# Nanobody variants against a Coprococcus cupin domain protein

The target was a cupin domain protein from Coprococcus.

Target sequence: MLDLAHIGERIRECRKKKMMTIRVLGEYTGLSAGYLSMLEQNKTSPNVDSLARICEALDIDIQYALEGEMPGKTVIHREEMSKHLYPEENMTVEVADFGQGESIFEYITIEPGESAKKEEYRHVFSEMCMVIKGTLNVEVEGKICSLHPGDSVYIKSRERHSISNPGKEPCVSIWVYHRDVPRRFERNENKIVK

Starting nanobody, numbered sequentially: QVQLQESGGGLVQPGGSLRLSCAASGDMSKFNAVGWYRQAPGHQRELVAVKTRGGSTDYTESVKGRFTISRDNARKMVYLQMNSLKPEDTAVYYCNAELEKIIGSRLSLVDYWGQGTQVTVSS

Predicted starting complex, target first:
């Protein structure tokens, strides 16, 4: 959701976090200090080119500048997690989402037995997993690993992977990743995603 | 669930041509991308060609200018036209369809594969 009324404030906050003066931001962007001062005070609106230069200089996504962060939570109790059922994959996903720009925790439970559907996934983000209960089979780019409680796996951006429960009890794992909007806009025009 | 079935493979002499076909189940307009991969004995499966929903194409370097991927959503077909075939093109060729799926908060890319069709280029 666009939040154009607060673009100036978000730019100012990001600049200050980097200990950058308006003058230095002007040098990096090629924009005048007067213009930047008015923009940060919401006394003028940036065009697309100006906003893109500012976002590049501050190393933030233009989407964040336009939309901002949703109001976040510090605590999410288990019963507040959104629950998503995937019967064909024998899987339940419970999501703890603290807001845009933050890490997301997911509890994934895979019931024992063969799923009706086996799927291979890829994501633009990297993710980490730790097994809490049971056994989790993880295949990453053709290499199969069995994980037991306390074991962890790291899956790099765009690596093909699948997960399954080879055991006879429910498998519970936690997964951590950043929201799928990167800090800097990424383009894949010159690459084929494997 | 998406099912893919390849056809059109066979034996051809160097310099020859083949056209591979892939019949898809389901609504192809929802495929984010379609593609062809190949696997020679003793090698990993490699990308040959991809065509996105928006019409962008890309090819592995060794086949550029010789191979052309196309898709016909109405007939639910994906094609690979292979010209100027070389012995090193010998492999099992697999049709691929890529869909986007949301699981929890994740935007996932999901691949579906055909069973493969053998292409053999020999003098």
């Amino acid at each position: 959701m666009l939040d154009l009324a607060h673009i100036g404030e978000r730019i100012r906050e990001c600049r200050k976090k980097k200990m950058m003066t308006i003058r230095v931001l002007g040098e990096y962007t090629g924009l005048s200090a007067g213009y930047l001062s008015m923009l940060e005070q919401n006394k003028t609106s940036p065009n697309v080119d100006s906003l893109a230069r500012i976002c590049e200089a501050l190393d933030i996504d233009i989407q964040y500048a336009l939309e901002g962060e949703m109001p976040g939570k510090t605590v999410i109790h288990r019963e507040e997690m959104s629950k998503h059922l995937y019967p064909e994959e024998n899987m339940t996903v419970e999501v703890a989402d603290f807001g845009q720009g933050e890490s997301i925790f997911e509890y994934i439970t895979i019931e024992p037995g063969e799923s009706a559907k086996k799927e291979e996934y890829r994501h633009v983000f990297s993710e980490m997993c730790m097994v809490i209960k049971g056994t989790l089979n993880v295949e990453v780019e053709g290499k199969i690993c069995s994980l037991h409680p306390g074991d962890s796996v790291y899956i790099k951006s765009r690596e093909r992977h699948s997960i399954s429960n080879p055991g006879k009890e429910p498998c519970v794992s936690i997964w951590v990743y950043h929201r799928d909007v990167p800090r800097r806009f990424e383009r894949n025009e010159n690459k084929i995603v494997k | 669930q998406v099912q893919l079935q390849e056809s059109g493979g066979g034996l051809v002499q160097p310099g020859g041509s083949l056209r591979l076909s892939c019949a898809a189940s389901g609504d192809m307009s929802k495929f984010n991308a379609v593609g062809w991969y190949r696997q020679a004995p003793g090698h990993q499966r490699e990308l040959v060609a991809v065509k996105t929903r928006g019409g962008s194409t890309d090819y592995t370097e060794s086949v550029k200018g010789r191979f052309t991927i196309s898709r016909d959503n109405a007939r639910k077909m994906v094609y690979l036209q292979m010209n100027s075939l070389k012995p090193e093109d010998t492999a099992v060729y697999y049709c691929n369809a890529e869909l986007e799926k949301i699981i929890g908060s994740r935007l996932s890319l999901v691949d579906y594969w055909g069973q493969g069709t053998q292409v053999t280029v020999s003098s």

Binding was never measured, and all structures and effects described here are computational predictions.

## Variant 1

Ile102→Tyr, Ser105→Thr and Leu107→Asp, all in CDR3, gave a predicted loss against the starting nanobody, which remained the reference. The Ser105 backbone had hydrogen-bonded to target Glu106, while Ile102 and Leu107 only grazed the surface. The variant could not be placed reliably, so its contacts offered no explanation.

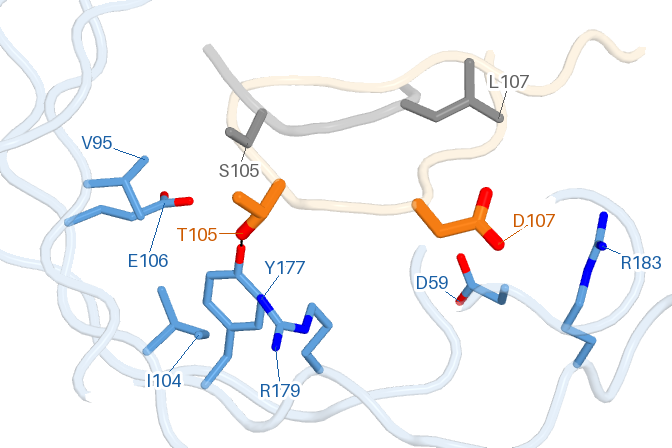
Ser105→Thr and Leu107→Asp, with old side chains in gray, new ones in orange and target residues, including Asp59, Glu106 and Tyr177, in blue. Throughout, dashed lines are the polar contacts of just the one model drawn; only those that persist from model to model count as bonds in the text.

## Variant 2

With Arg106→Lys and Leu109→Glu in CDR3, computed binding went down. Arg106 had formed salt bridges with target Glu106 and Glu127 while lying against His123, Phe125, Trp175 and Tyr177. Leu109 had rested on target Arg122 and paired with its backbone. No dependable binding mode emerged. Lysine keeps the charge but lacks the flat guanidinium group that probably suits this acidic, aromatic pocket, although either swap could have been responsible.

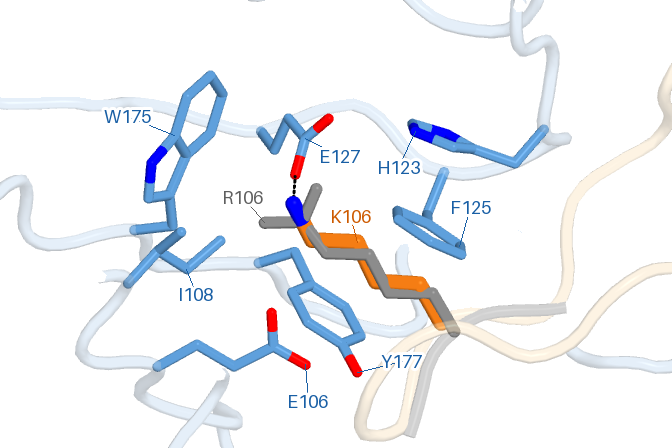
Arg106→Lys among target Glu106, Phe125, Glu127, Trp175 and Tyr177.

## Variant 3

Pairing Arg106→Lys with Ser108→Trp in CDR3 made predicted affinity fall sharply. Ser108 had hydrogen-bonded to target His123, on the edge of the pocket holding the binder's arginine. The new complex was too uncertain to interpret, but a bulky indole may have crowded that edge, adding to any cost of the lysine.

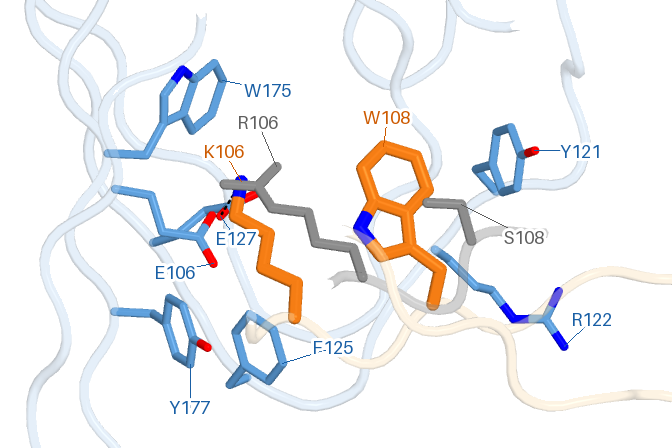
Arg106→Lys and Ser108→Trp with target Glu106, Tyr121, Arg122 and Phe125.

## Variant 4

Asp58→Trp in CDR2 and Leu109→Tyr in CDR3 left computed binding about level, and neither was kept. Asp58 had no lasting partner, whereas the tryptophan lay against target Ile192, as did binder Thr52. Tyr109 preserved leucine's packing and backbone hydrogen bond with target Arg122. That position seemed to tolerate a ring, perhaps because part of its grip came from the main chain.

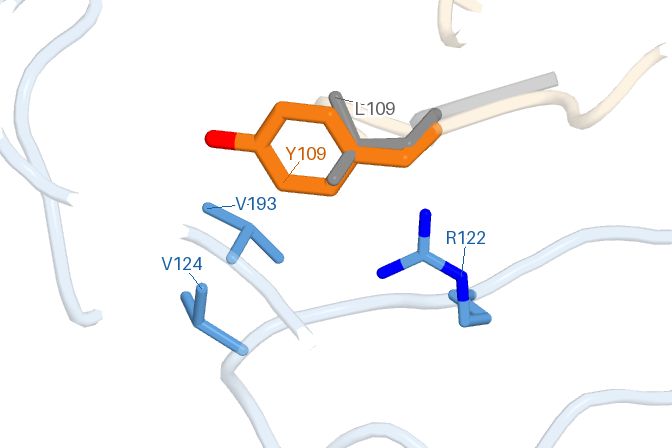
Leu109→Tyr beside target Arg122, Val124 and Val193.

## Variant 5

The CDR3 swaps Lys101→Arg, Leu107→Arg and Val110→Leu produced a predicted gain and became part of the reference. Arg101 retained lysine's salt bridges to target Glu89 and Glu119, stayed near the like-charged Lys117, and added a hydrogen bond to Tyr121. Where Leu107 had made only glancing contact, Arg107 formed a salt bridge with target Asp59. Leu110 sat against target Glu119 and Tyr121, as valine had.

The nanobody also shifted: its Asp111 no longer lay close to target Glu120, and its Val50 and Tyr112 lost their respective contacts with target Ile192 and Glu119. The new polar contacts plausibly helped, but no swap was tested alone.

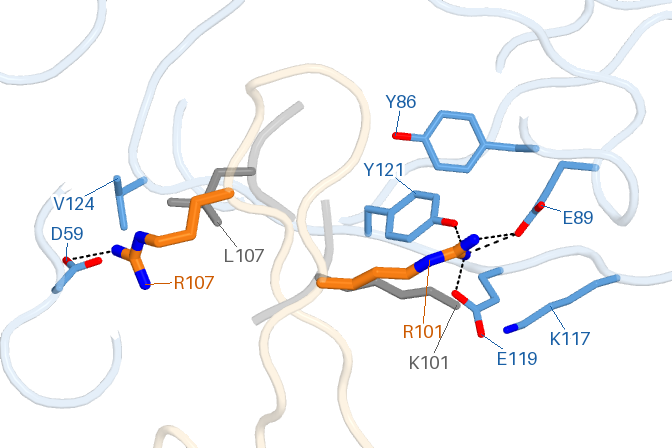
Lys101→Arg and Leu107→Arg near target Asp59, Glu89, Glu119 and Tyr121, with the old binder laid onto the new pose.

## Variant 6

The predicted effect of Ser29→Tyr in CDR1 with Ile103→Leu and Arg106→Tyr in CDR3 was strongly negative. Ser29 had no regular contact, Ile103 had nestled against target Tyr86 and Tyr121, and Arg106 had occupied the acidic pocket. The variant had no well-defined placement. Tyrosine cannot form salt bridges with target Glu106 and Glu127, a plausible cause, though the lysine variants suggested that charge alone might not suffice.

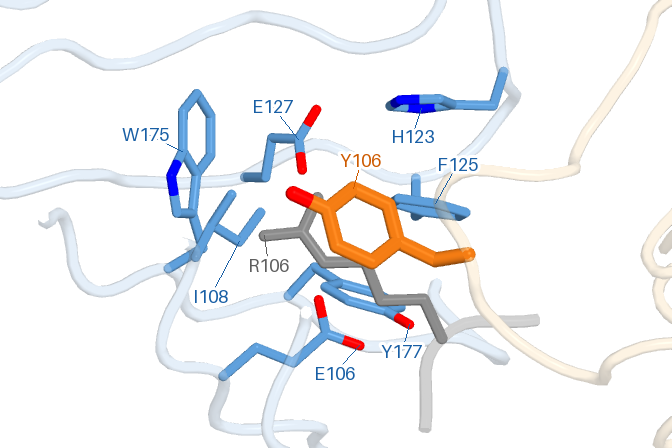
Arg106→Tyr with target Glu106, His123, Phe125, Glu127 and Tyr177.

## Variant 7

A variant carrying Ile103→Tyr, Arg107→Glu and Leu110→Arg in CDR3 was predicted to bind far more weakly. Its orientation on the target was unresolved. Reversing the charge at binder position 107 may have turned attraction to target Asp59 into repulsion. The other swaps replaced aliphatic side chains that had both leaned on target Tyr121 with larger, more polar ones, which could also have mattered.

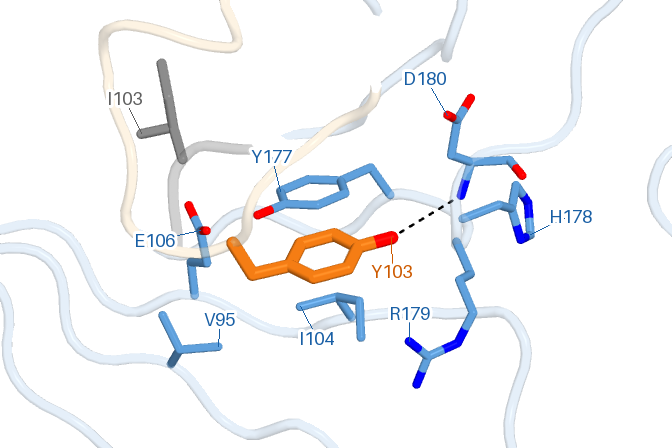
Ile103→Tyr with target Val95, Ile104, Glu106 and Tyr177.

## Variant 8

Glu100→Gln and Asp111→Gln in CDR3 brought a large predicted gain, making this the new reference. Glu100 had lacked a stable partner, while Gln100 touched target Glu56. Asp111 had formed salt bridges with target Arg122 and Arg160. Gln111 instead lay against target Glu120, Tyr121, Arg122 and Arg160, hydrogen-bonded to Arg160 and paired backbone to backbone with Glu120.

As the nanobody moved, its framework Tyr37 gained packing and a hydrogen bond with target Arg160, and its Thr52 met target Ile192. Neutral amides may have settled near the target's glutamates more easily than acids could, though each swap's share was unknown.

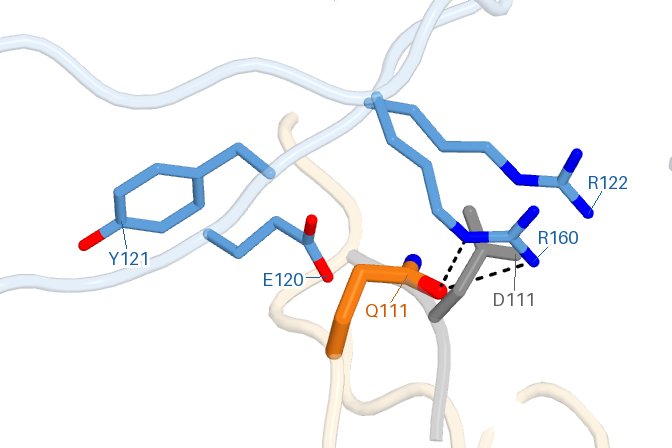
Asp111→Gln among target Glu120, Tyr121, Arg122 and Arg160.

## Variant 9

After Asp58→Glu in CDR2 and Gly104→Pro and Ser105→Thr in CDR3, computed binding went down steeply. In the reference, Asp58 touched target Ile192, the Gly104 backbone hydrogen-bonded to target Tyr86, and Ser105 bonded to target Glu106 and Tyr177. No trustworthy complex was obtained. Proline restricts the backbone and removes its amide hydrogen, and threonine branches close to it, so either might have distorted this stretch of the loop.

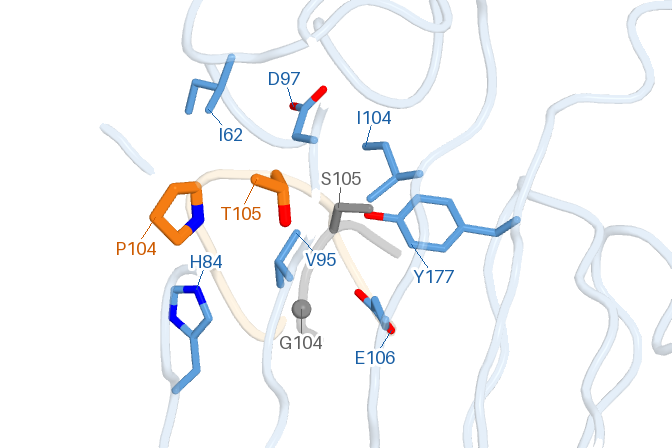
Gly104→Pro and Ser105→Thr with target His84, Val95, Glu106 and Tyr177.

## Variant 10

Arg53→Gln in CDR2 together with Arg107→Gln in CDR3 led to a large predicted loss. Binder Arg53 had been close to the target's own Arg53, and Arg107 by then rested against target Ala57 and Asp59. The variant's position was uncertain. Losing a long cation beside the target's aspartate may have outweighed any relief from repulsion between the arginines.

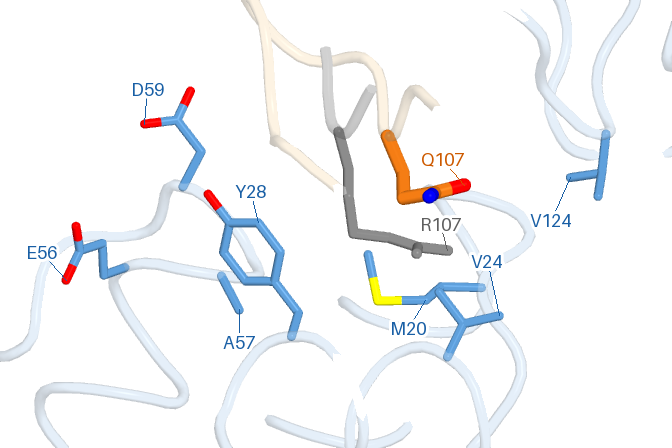
Arg107→Gln with target Glu56, Ala57 and Asp59.

## Variant 11

For Ile102→Leu and Ser108→Asn in CDR3, predicted affinity fell a long way. Ile102 had only brushed target Tyr86, and Ser108 sat against target Tyr121. With no credible placement for the variant, these modest contacts did not explain the size of the fall. As with the earlier tryptophan, limited room at binder position 108 was one possibility.

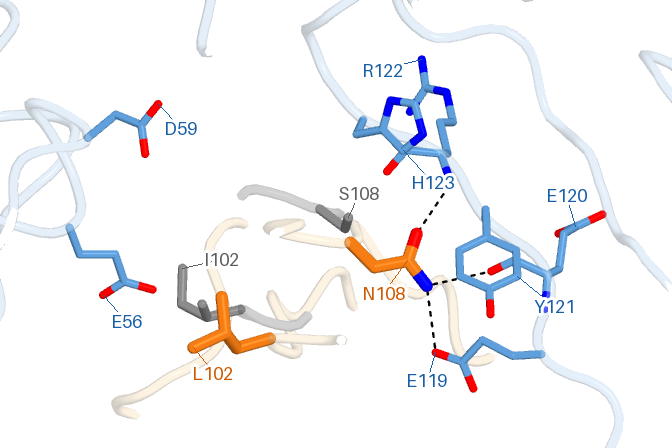
Ile102→Leu and Ser108→Asn with target Glu119, Tyr121, Arg122 and His123.

## Variant 12

With Ser56→Ala in CDR2 and Ser105→Ala in CDR3, predicted affinity rose, and both swaps entered the reference. Ser56 had touched and hydrogen-bonded to target Glu27, whereas Ala56 lay against target Asn190 and Ile192. Its neighbours followed: the Gly54 backbone switched from target Glu27 to Glu189, and Thr52 bonded to the backbone of target Glu189 and touched Asn190.

Ala105 gave up serine's hydrogen bond to target Tyr177, kept the backbone bond to Glu106 and gained packing with Ile104. Binder Gln100 left target Glu56. Small nonpolar side chains may have suited the target's isoleucines better than hydroxyls did, but their contributions could not be separated.

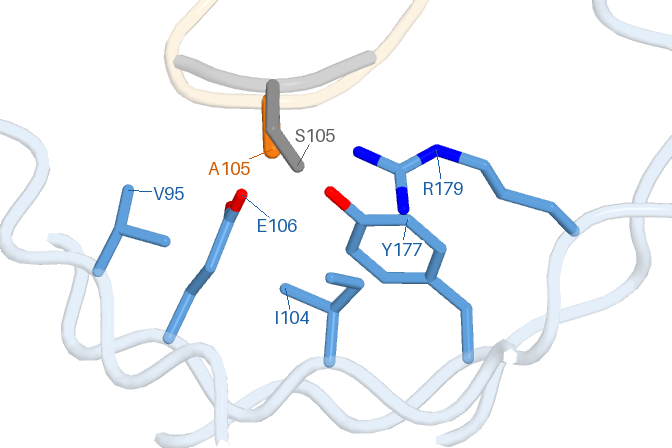
Ser105→Ala beside target Val95, Ile104, Glu106 and Tyr177.

## Variant 13

Combining Arg53→Gly and Gly54→Leu in CDR2 with Leu109→Tyr in CDR3 had a negative predicted effect. Arg53 and Gly54 had both paired with the backbone of target Glu189. Now Gly53 had no persistent contact, Leu54 reached target Tyr28, and Thr52 let go of target Glu189 and Asn190. Tyr109 held on to target Arg122 but lacked leucine's contact with Val193, and binder Glu98 lost its salt bridge to target Arg160.

New packing by binder Asp58, Ala105 and Arg106 did not compensate. Since Tyr109 had appeared tolerable earlier, the disrupted CDR2 contacts were the likelier cause.

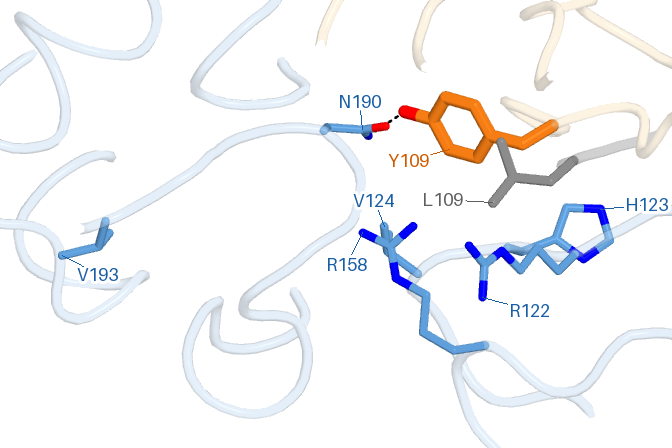
Leu109→Tyr with target Arg122, Val124, Asn190 and Val193.

## Variant 14

Gly55→Asn in CDR2 and Glu98→Lys in CDR3 sent computed binding far down. Gly55 had scarcely reached target Asn190, but Glu98 had formed salt bridges with target Arg122 and Arg160. A lysine facing those arginines would probably be repelled, although the variant yielded no reliable structure, and losing glycine's flexibility might also have hurt.

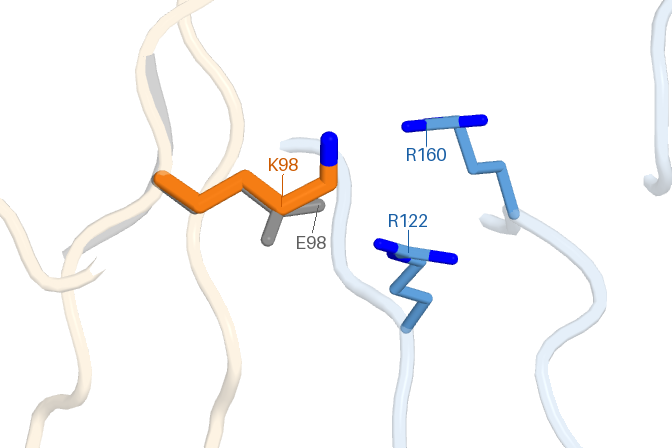
Glu98→Lys near target Arg122 and Arg160, with the variant laid onto the reference pose.

## Variant 15

With Arg53→Tyr in CDR2 and Leu110→Asn in CDR3, the nanobody was predicted to bind much more weakly. Arg53 had lain along target Glu189 and bonded to its backbone, while Leu110 covered target Glu119 and Tyr121. The new arrangement remained unclear. Asparagine may have been too short and polar to replace leucine, and tyrosine may have fitted poorly beside the target's Glu189.

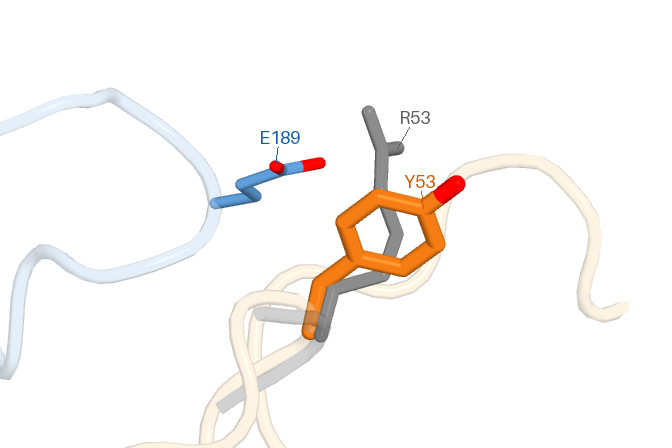
Arg53→Tyr near target Glu189, with the variant superimposed on the reference pose.

## Final design and target preferences

Variant 12 was the best overall, with a large predicted gain over the start and a confidently modelled interface. It carried Ser56→Ala, Glu100→Gln, Lys101→Arg, Ser105→Ala, Leu107→Arg, Val110→Leu and Asp111→Gln.

Final sequence: QVQLQESGGGLVQPGGSLRLSCAASGDMSKFNAVGWYRQAPGHQRELVAVKTRGGATDYTESVKGRFTISRDNARKMVYLQMNSLKPEDTAVYYCNAELQRIIGARRSLLQYWGQGTQVTVSS

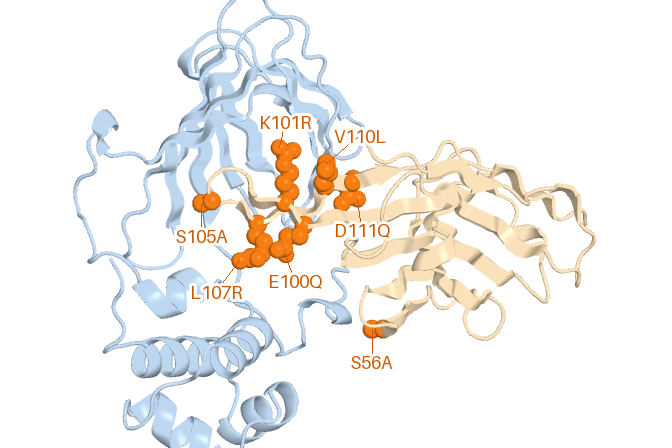
The final complex, with the target pale blue, the binder pale orange and side chains that differ from the start as orange spheres.

The predictions favored an interface carried by CDR3, although swaps always came in groups, so preferences at single positions are inferences. Charge matching placed Arg106 in the target's aromatic pocket with Glu106 and Glu127, Glu98 opposite target Arg122 and Arg160, and Arg101 by target Glu89. Aliphatic Ile103 and Leu110 covered target Tyr121, while Leu109 and neutral Gln111 paired with the target's backbone. Arginine was also favored at binder position 107, despite having no steady contact in the final model. Small side chains suited binder positions 56, 104, 105 and 108, and CDR2 added support along target Glu189, Asn190 and Ile192.

The predictions disfavored variants that replaced the binder's Arg106, put an acid at 107 or a base at 98, made 110 polar, enlarged 104, 105 or 108, or disturbed the CDR2 backbone pairing with target Glu189.